A minibinder against a putative redox protein from Flavobacteriales

The binder covers a mostly helical surface of a putative redox protein from Flavobacteriales, where nonpolar side chains lie among arginines and lysines. The site also takes in the target's N-terminus and a loop aspartate. All structures and outcomes here are model predictions, not experimental measurements.

Target sequence: MSTSVKARIGKENYRTVVVSDSHNFVIDEPISAGGKDLGPNPGELLSAALATCSTATVKMYADRKGWNVDEVTIEVDFKRNLKLDTTTFTKNIKITGDLTDEQIHKLHEISGRCPVHKMLAGNIEIKSELI

Starting binder, 94 residues: GRRFAKHFDSEEDYEEFRQDLKDSVEETLKDAGDMDAEDIAFFVLMEFLMTGGIMYRRVLRKMFAEYGIPAKDVSMGNKKAVKAFLAIIKVILN

In silico complex, binder last:
Amino acid sequence: MSTSVKARIGKENYRTVVVSDSHNFVIDEPISAGGKDLGPNPGELLSAALATCSTATVKMYADRKGWNVDEVTIEVDFKRNLKLDTTTFTKNIKITGDLTDEQIHKLHEISGRCPVHKMLAGNIEIKSELI
Amino acid sequence: GRRFAKHFDSEEDYEEFRQDLKDSVEETLKDAGDMDAEDIAFFVLMEFLMTGGIMYRRVLRKMFAEYGIPAKDVSMGNKKAVKAFLAIIKVILN
């Protein structure tokens, strides 16, 4: 299984156009890092991937079960521990709606089963080639 | 078993899809806990729709059409779509 994007940057620091199957968007670096803040930075995209995969998973699971969710909010940040060579992602999850405590606890469990969460929690291999 | 092979450009593409489907089901079952078959199908479908490429989404759309589910209704949030996918899993893997 695969998902594909292409990022392109030219001489301009550091505006980058990203193209997927049917979308495009701009990323950049913050002004403090020499960019122009024209879009989110790579760290924000990584956090957003985990956050949005988790929110969509919860919402779709609840929709299929017929559970009455009003809103799912997930805040994600991560920190690198260079000494331990580890990265810790923290997800703060709020679920509102006409839900029992059992349903909320189940939806919290379900949030950890999205593909992005599973990929980040597992072993990762990155291969790179010049073409 | 091979009811859906006709939707693939080659035998190799179908077998790759079948193997990925089998792997996803087996991995989901290892961590199933109290999940029922519909829950398993939900997570397997999510993996294929969210991380599969254009080819997998295209062939899934054709398979769902055989169950009367138009492309716009193919969603993990749609119970009918998830039930149809459970049936598709059973055909392909059994």

The binder's second helix supplies much of the interface. Mutations always refer to the binder, and each variant is built on and compared with the current lead, initially the starting design.

F43Y+G52F changes two residues in helix 2. Phe43 rests against target Tyr61, Ile110 and Arg113, while Gly52 only grazes target Met1 and Ser2. The pair is predicted to destabilize the complex greatly. The binder shifts, Tyr43 loses the Tyr61 contact, and Phe52 finds no steady partner. Either the hydroxyl or the bulk replacing glycine could be responsible.

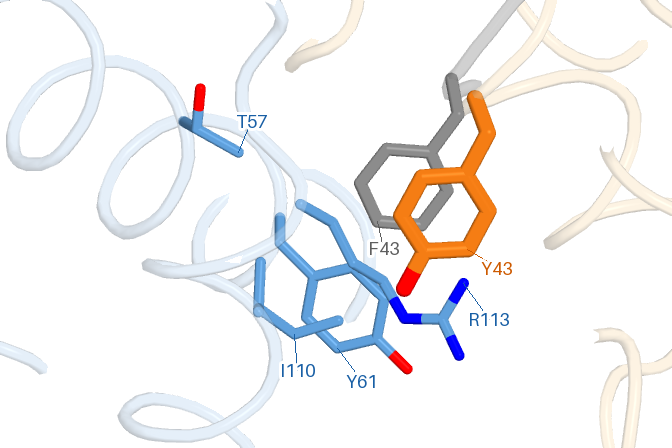
F43Y near target Tyr61, Ile110 and Arg113, with the old side chain gray, the new one orange and target residues blue. Each close-up shows one of several predicted models, with close polar atoms joined by dashes; the discussion ignores those that don't recur across predictions.

F43D+E47Y replaces the same phenylalanine along with Glu47, which lies against target Met1. Predicted stability is about the same. Asp43 forms salt bridges with target Arg113 and Lys118, and Tyr47 touches target Met1, Pro115 and Lys118. These contacts may make up for the lost ring.

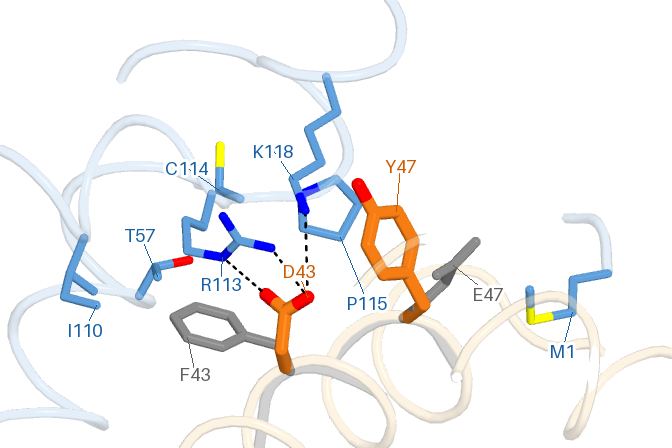
F43D+E47Y with target Met1, Arg113, Pro115 and Lys118.

D39L+E47R alters Glu47 again, plus Asp39 in helix 2, which touches target Tyr61 and pairs with target Arg64 and Lys65. A large destabilization is predicted. Leu39 keeps the tyrosine contact but cannot form the salt bridges, and Arg47 only brushes target Pro115. Removing two acids and adding a base probably suits this positive surface poorly.

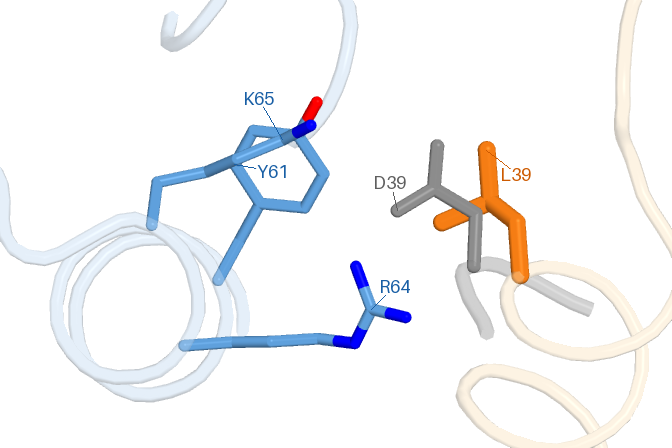
D39L beside target Tyr61, Arg64 and Lys65.

In F42R+M46E+G77S, the original Phe42 contacts target Met60, Tyr61 and Arg64, and Met46, also in helix 2, contacts target Thr57 and Pro115. Loop residue Gly77 makes a backbone-to-backbone hydrogen bond with target Arg64. The variant is predicted to destabilize the complex severely, and the binder cannot be placed reliably. Charges at two nonpolar packing positions are a plausible cause.

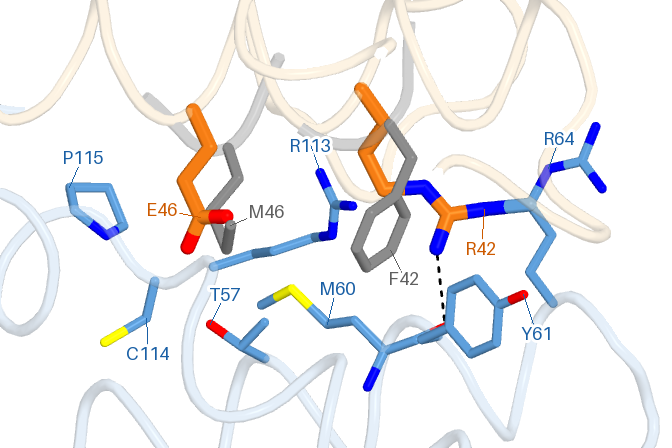
F42R+M46E among target Thr57, Met60, Tyr61, Arg64 and Pro115.

D39Q+E47W+G53Y changes the acids facing target Arg64, Lys65 and Met1, along with loop residue Gly53, whose backbone bonds to that of target Ser2. The prediction is a strongly destabilized complex. No dependable binding arrangement emerges, so contacts cannot show whether lost charge or added bulk matters more.

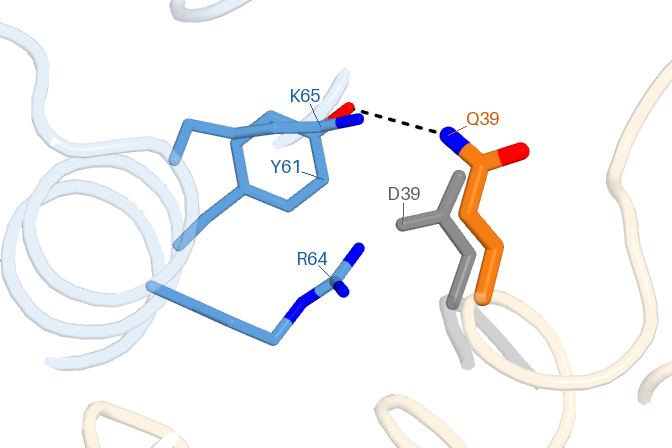
D39Q with target Tyr61, Arg64 and Lys65.

F42Y adds a hydroxyl to the ring lying against target Met60, Tyr61 and Arg64. This alone is predicted to destabilize the complex greatly. Tyr42 keeps two partners but loses Tyr61, and binder Lys79 comes away from target Arg64. The site seems to have little room for a polar group at the ring's tip.

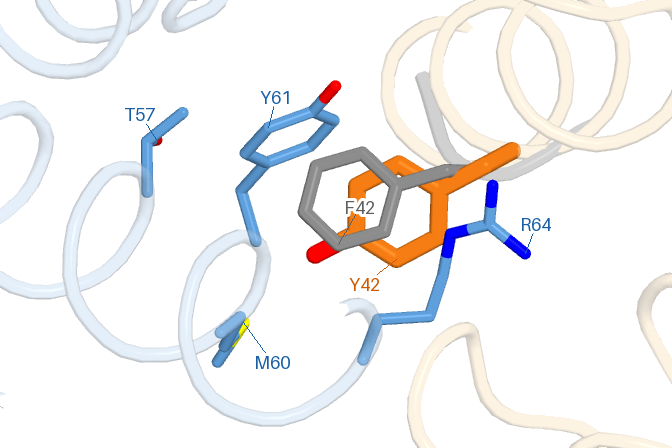
F42Y against target Met60, Tyr61 and Arg64.

M76P replaces a loop methionine that touches target Met60. It is predicted to stabilize the complex and becomes the current lead. Pro76 keeps that contact, and binder Met46 now reaches Met60 too. Proline restricts the backbone and may hold the loop in a shape suited to binding.

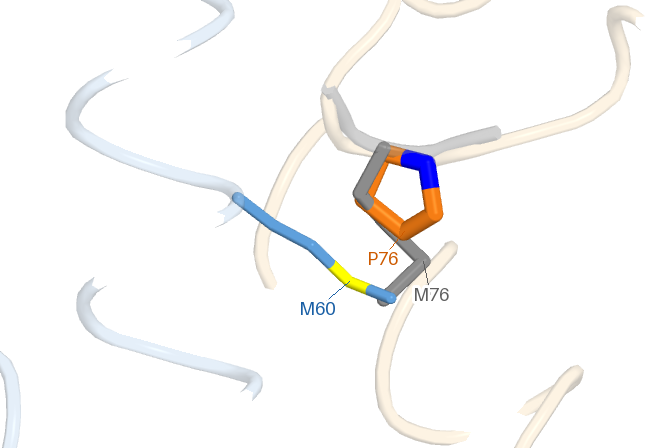
M76P next to target Met60.

D39H exchanges the aspartate paired with target Arg64 and Lys65. The complex is predicted to be heavily destabilized. His39 lies against target Tyr61 and hydrogen-bonds to it, but both salt bridges disappear, as does one between binder Asp34 and target Lys106. A mostly neutral ring appears to be a poor substitute for the charge.

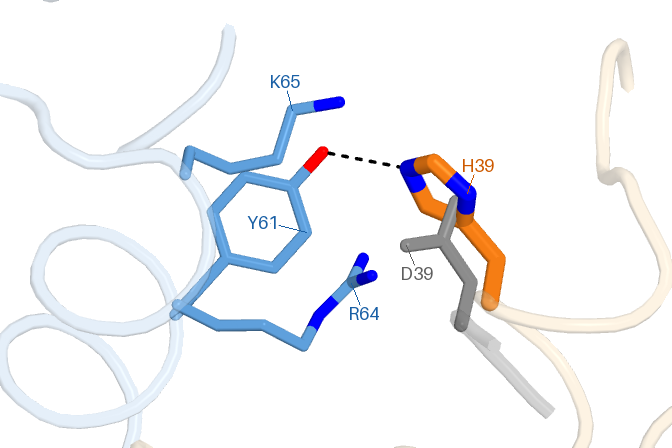
D39H near target Tyr61, Arg64 and Lys65.

D34E+F43E alters loop residue Asp34, which pairs with target Lys106, and Phe43, which here contacts target Ile110 and Arg113. Predicted stability is essentially unchanged. Glu34 has no steady partner, while Glu43 bridges to target Arg113 and Lys118. As with Asp43, charge pairing may offset lost packing.

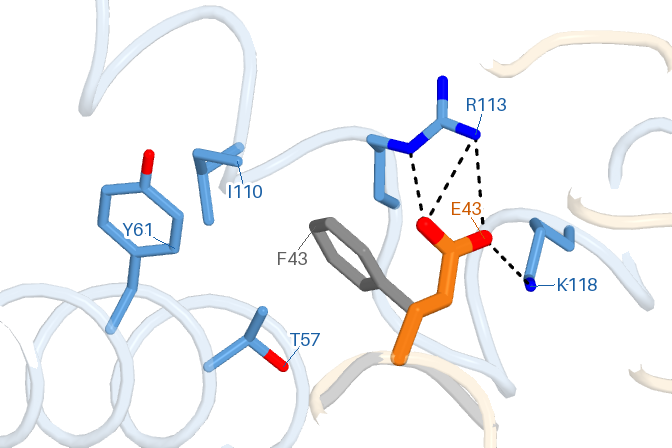
F43E with target Ile110, Arg113 and Lys118.

E38N replaces a helix 2 glutamate that forms a salt bridge with target Arg64. The mutation is predicted to leave the complex about as stable. Asn38 hardly reaches the arginine, so this bridge seems dispensable, perhaps because binder Asp39 pairs with the same residue.

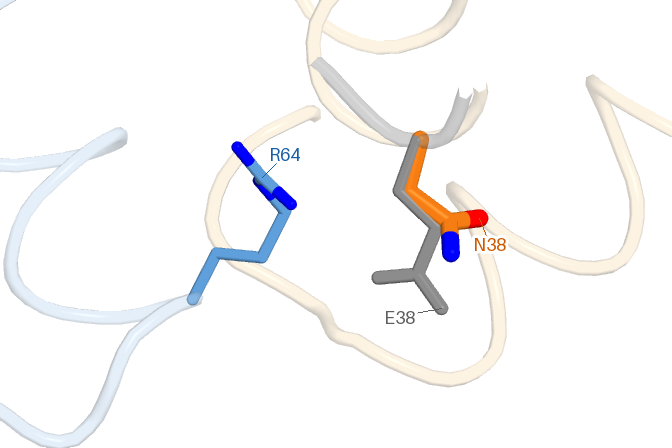
E38N beside target Arg64.

D31P+E38D+D39E changes Asp31 in helix 1, which has a backbone hydrogen bond with target Arg113, and swaps the two acids near target Arg64 and Lys65. Together they are predicted to destabilize the complex. Pro31 and Asp38 scarcely meet their former partners, and Glu39 trades its salt bridges for contact with target Tyr61. Charge placement probably matters, although proline may also disturb the helix.

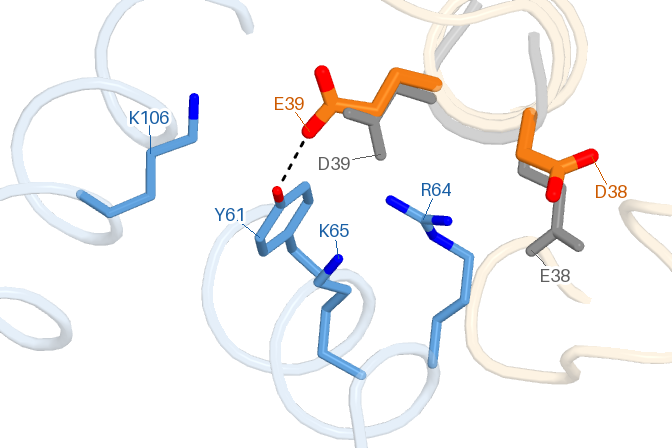
E38D+D39E near target Tyr61, Arg64 and Lys65.

M46P replaces the methionine that now touches target Thr57, Met60 and Pro115. Strong destabilization is predicted. Pro46 retains only Pro115, and the binder shifts, losing contacts with target Ser2, Thr3 and Asp21. Proline lacks the amide hydrogen needed within a helix and likely distorts helix 2.

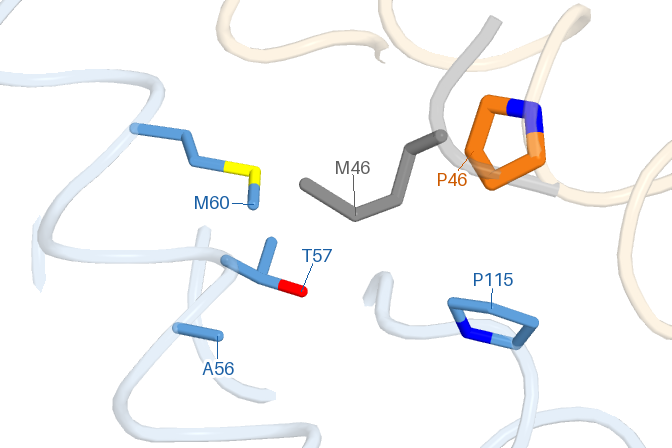
M46P among target Thr57, Met60 and Pro115.

E38W+M46Q+G77E changes that methionine and two partners of target Arg64, Glu38 and Gly77. This combination is predicted to destabilize the complex by a wide margin. Trp38 leans on the arginine, Gln46 hydrogen-bonds to target Thr57, and Glu77 touches target Met60 but loses the backbone bond. Polarity at position 46 and the loss of glycine are both suspects.

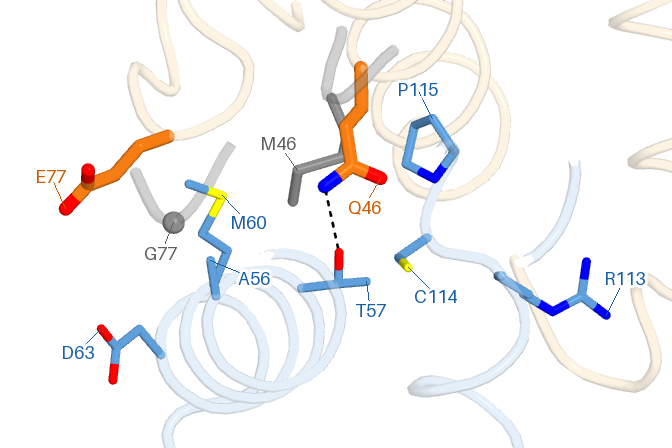
M46Q+G77E with target Thr57, Met60, Asp63 and Pro115.

M35D+T51L changes loop residue Met35, in marginal contact with target Arg113, and Thr51 in helix 2, which has a backbone hydrogen bond with target Thr3. The variant is predicted to stabilize the complex, and both mutations join the current lead. Asp35 forms a salt bridge with the arginine. Leu51 keeps the Thr3 bond, adds a backbone bond to target Ser2, and nestles against target Met1 and Pro115. Both suit their surroundings, so either may contribute.

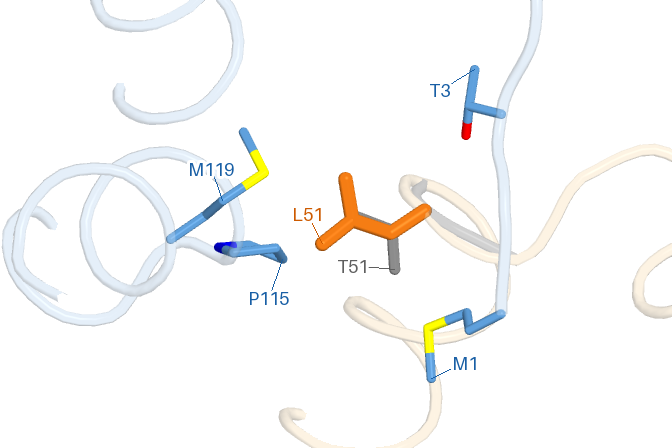
T51L near target Met1, Thr3 and Pro115.

E27D+M46V+L86E spans three helices. Glu27 in helix 1 grazes target Lys118, Met46 contacts target Thr57 and Pro115, and Leu86 in helix 4 has no steady target contact. The complex is predicted to be stabilized, and all three are carried forward. Binder Asp27 and Asp31 now pair with Lys118, Val46 keeps only Pro115, and Glu86 remains without a target partner. The new salt bridges may explain the gain, though no mutation is tested alone.

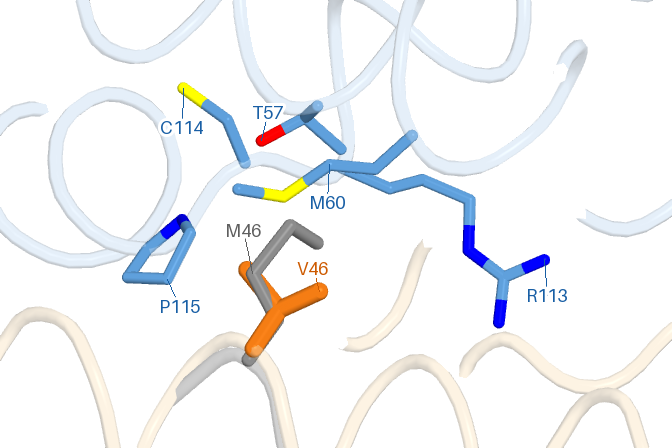
M46V beside target Thr57, Met60 and Pro115.

G77Y puts a ring on the loop residue whose backbone bonds to target Arg64. It is predicted to destabilize the complex. Tyr77 reaches target Met60, but the backbone bond is lost, along with binder Lys79's contact with the arginine. The loop probably needs glycine's small size or flexibility.

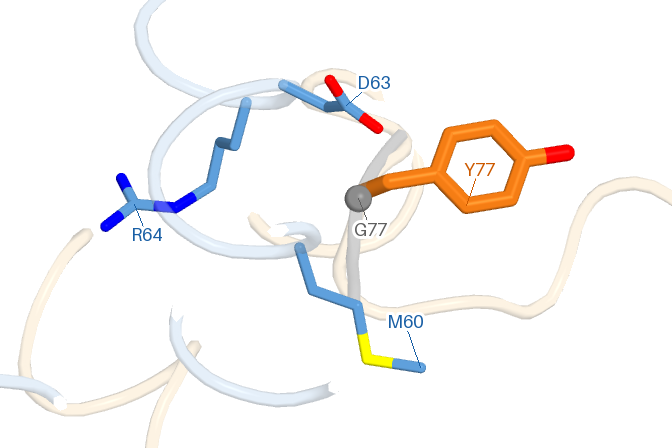
G77Y with target Met60, Asp63 and Arg64.

F48L+I54R alters Phe48 in helix 2, against target Met1, and Ile54 in helix 3, against target Asp21. Little changes in predicted stability. Both contacts persist, and Arg54 adds a salt bridge with the aspartate. That pair may only repay the cost of shedding water, or the two mutations may offset each other.

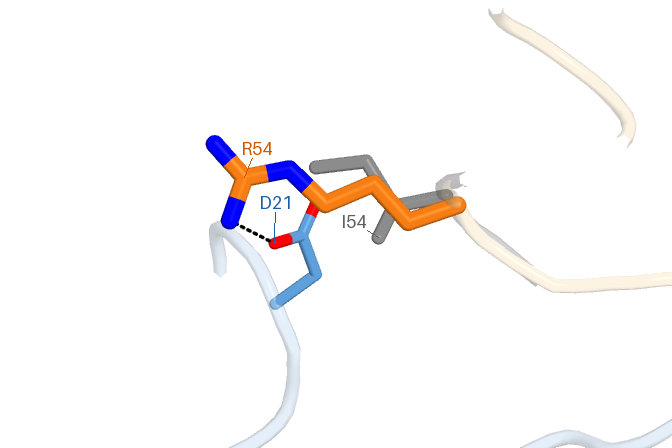
I54R next to target Asp21.

P76L+G77S replaces the loop residues that meet target Met60 and Arg64. Destabilization of the complex is predicted. Leu76 still touches Met60, while Ser77 contacts target Asp63 and loses the bond to Arg64. The same loss with Tyr77 and Glu77 points to the glycine, although removing proline may also cost something.

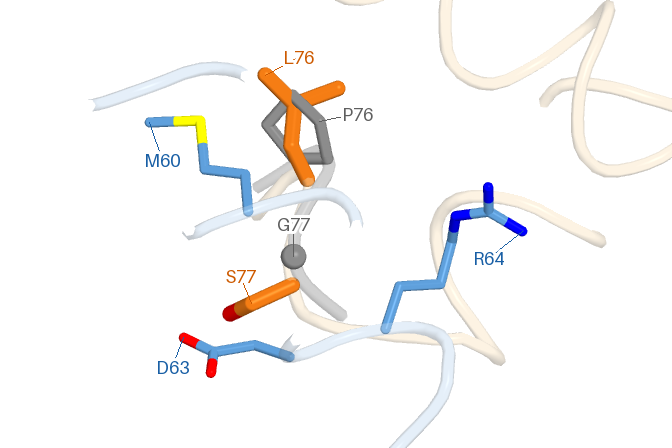
P76L+G77S near target Met60, Asp63 and Arg64.

L51I+I54T changes Leu51, which contacts the target's first three residues and Pro115, and Ile54, beside target Asp21. The complex is predicted to be about equally stable, so the current lead stays. Ile51 also reaches target Met119, the backbone bond with target Ser2 passes to binder Gly52, and Thr54 still touches Asp21. Both positions seem to tolerate these substitutions.

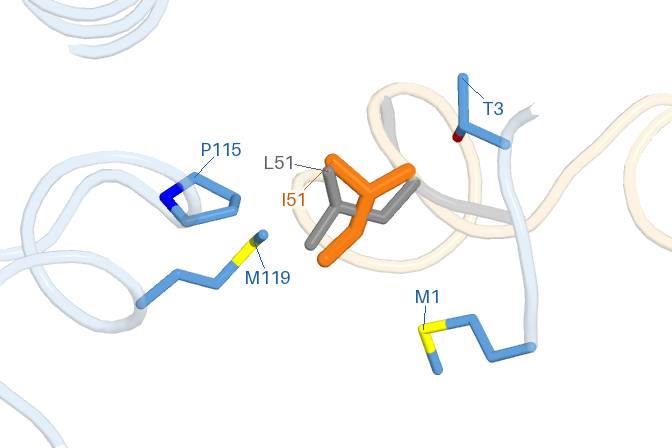
L51I among target Met1, Thr3, Pro115 and Met119.

The best design overall carries E27D+M35D+M46V+T51L+M76P+L86E and is predicted to form a far more stable complex than the starting binder.

Its sequence: GRRFAKHFDSEEDYEEFRQDLKDSVEDTLKDAGDDDAEDIAFFVLVEFLMLGGIMYRRVLRKMFAEYGIPAKDVSPGNKKAVKAFEAIIKVILN

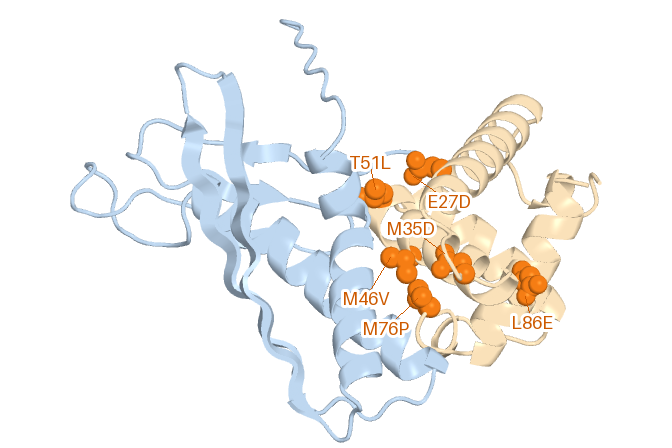
The whole final complex, with the target pale blue, the binder pale orange and side chains that differ from the start as orange spheres.

The predictions favor a binder with a nonpolar face on helix 2. That means phenylalanine at position 42 against target Met60, Tyr61 and Arg64, valine or methionine at 46 against target Pro115, and leucine or isoleucine at 51 between target Met1 and Pro115. In the binder's loop before helix 4, they favor Pro76 on target Met60, followed by Gly77 for its backbone bond to target Arg64.

Around this core, the predictions favor acids that reach the target's basic residues. Binder Asp39, paired with target Arg64 and Lys65, is the clearest case, since every variant replacing it fares worse. The best design also sets binder Asp35 against target Arg113, and binder Asp27 and Asp31 against target Lys118. Binder positions 38, 48 and 54 look more permissive, and 43 accepts an acid in the combinations tried. The changes to avoid are a hydroxyl on Phe42, proline at 46, any side chain at 77, loss of Asp39 and, less certainly, polar or charged residues at 46.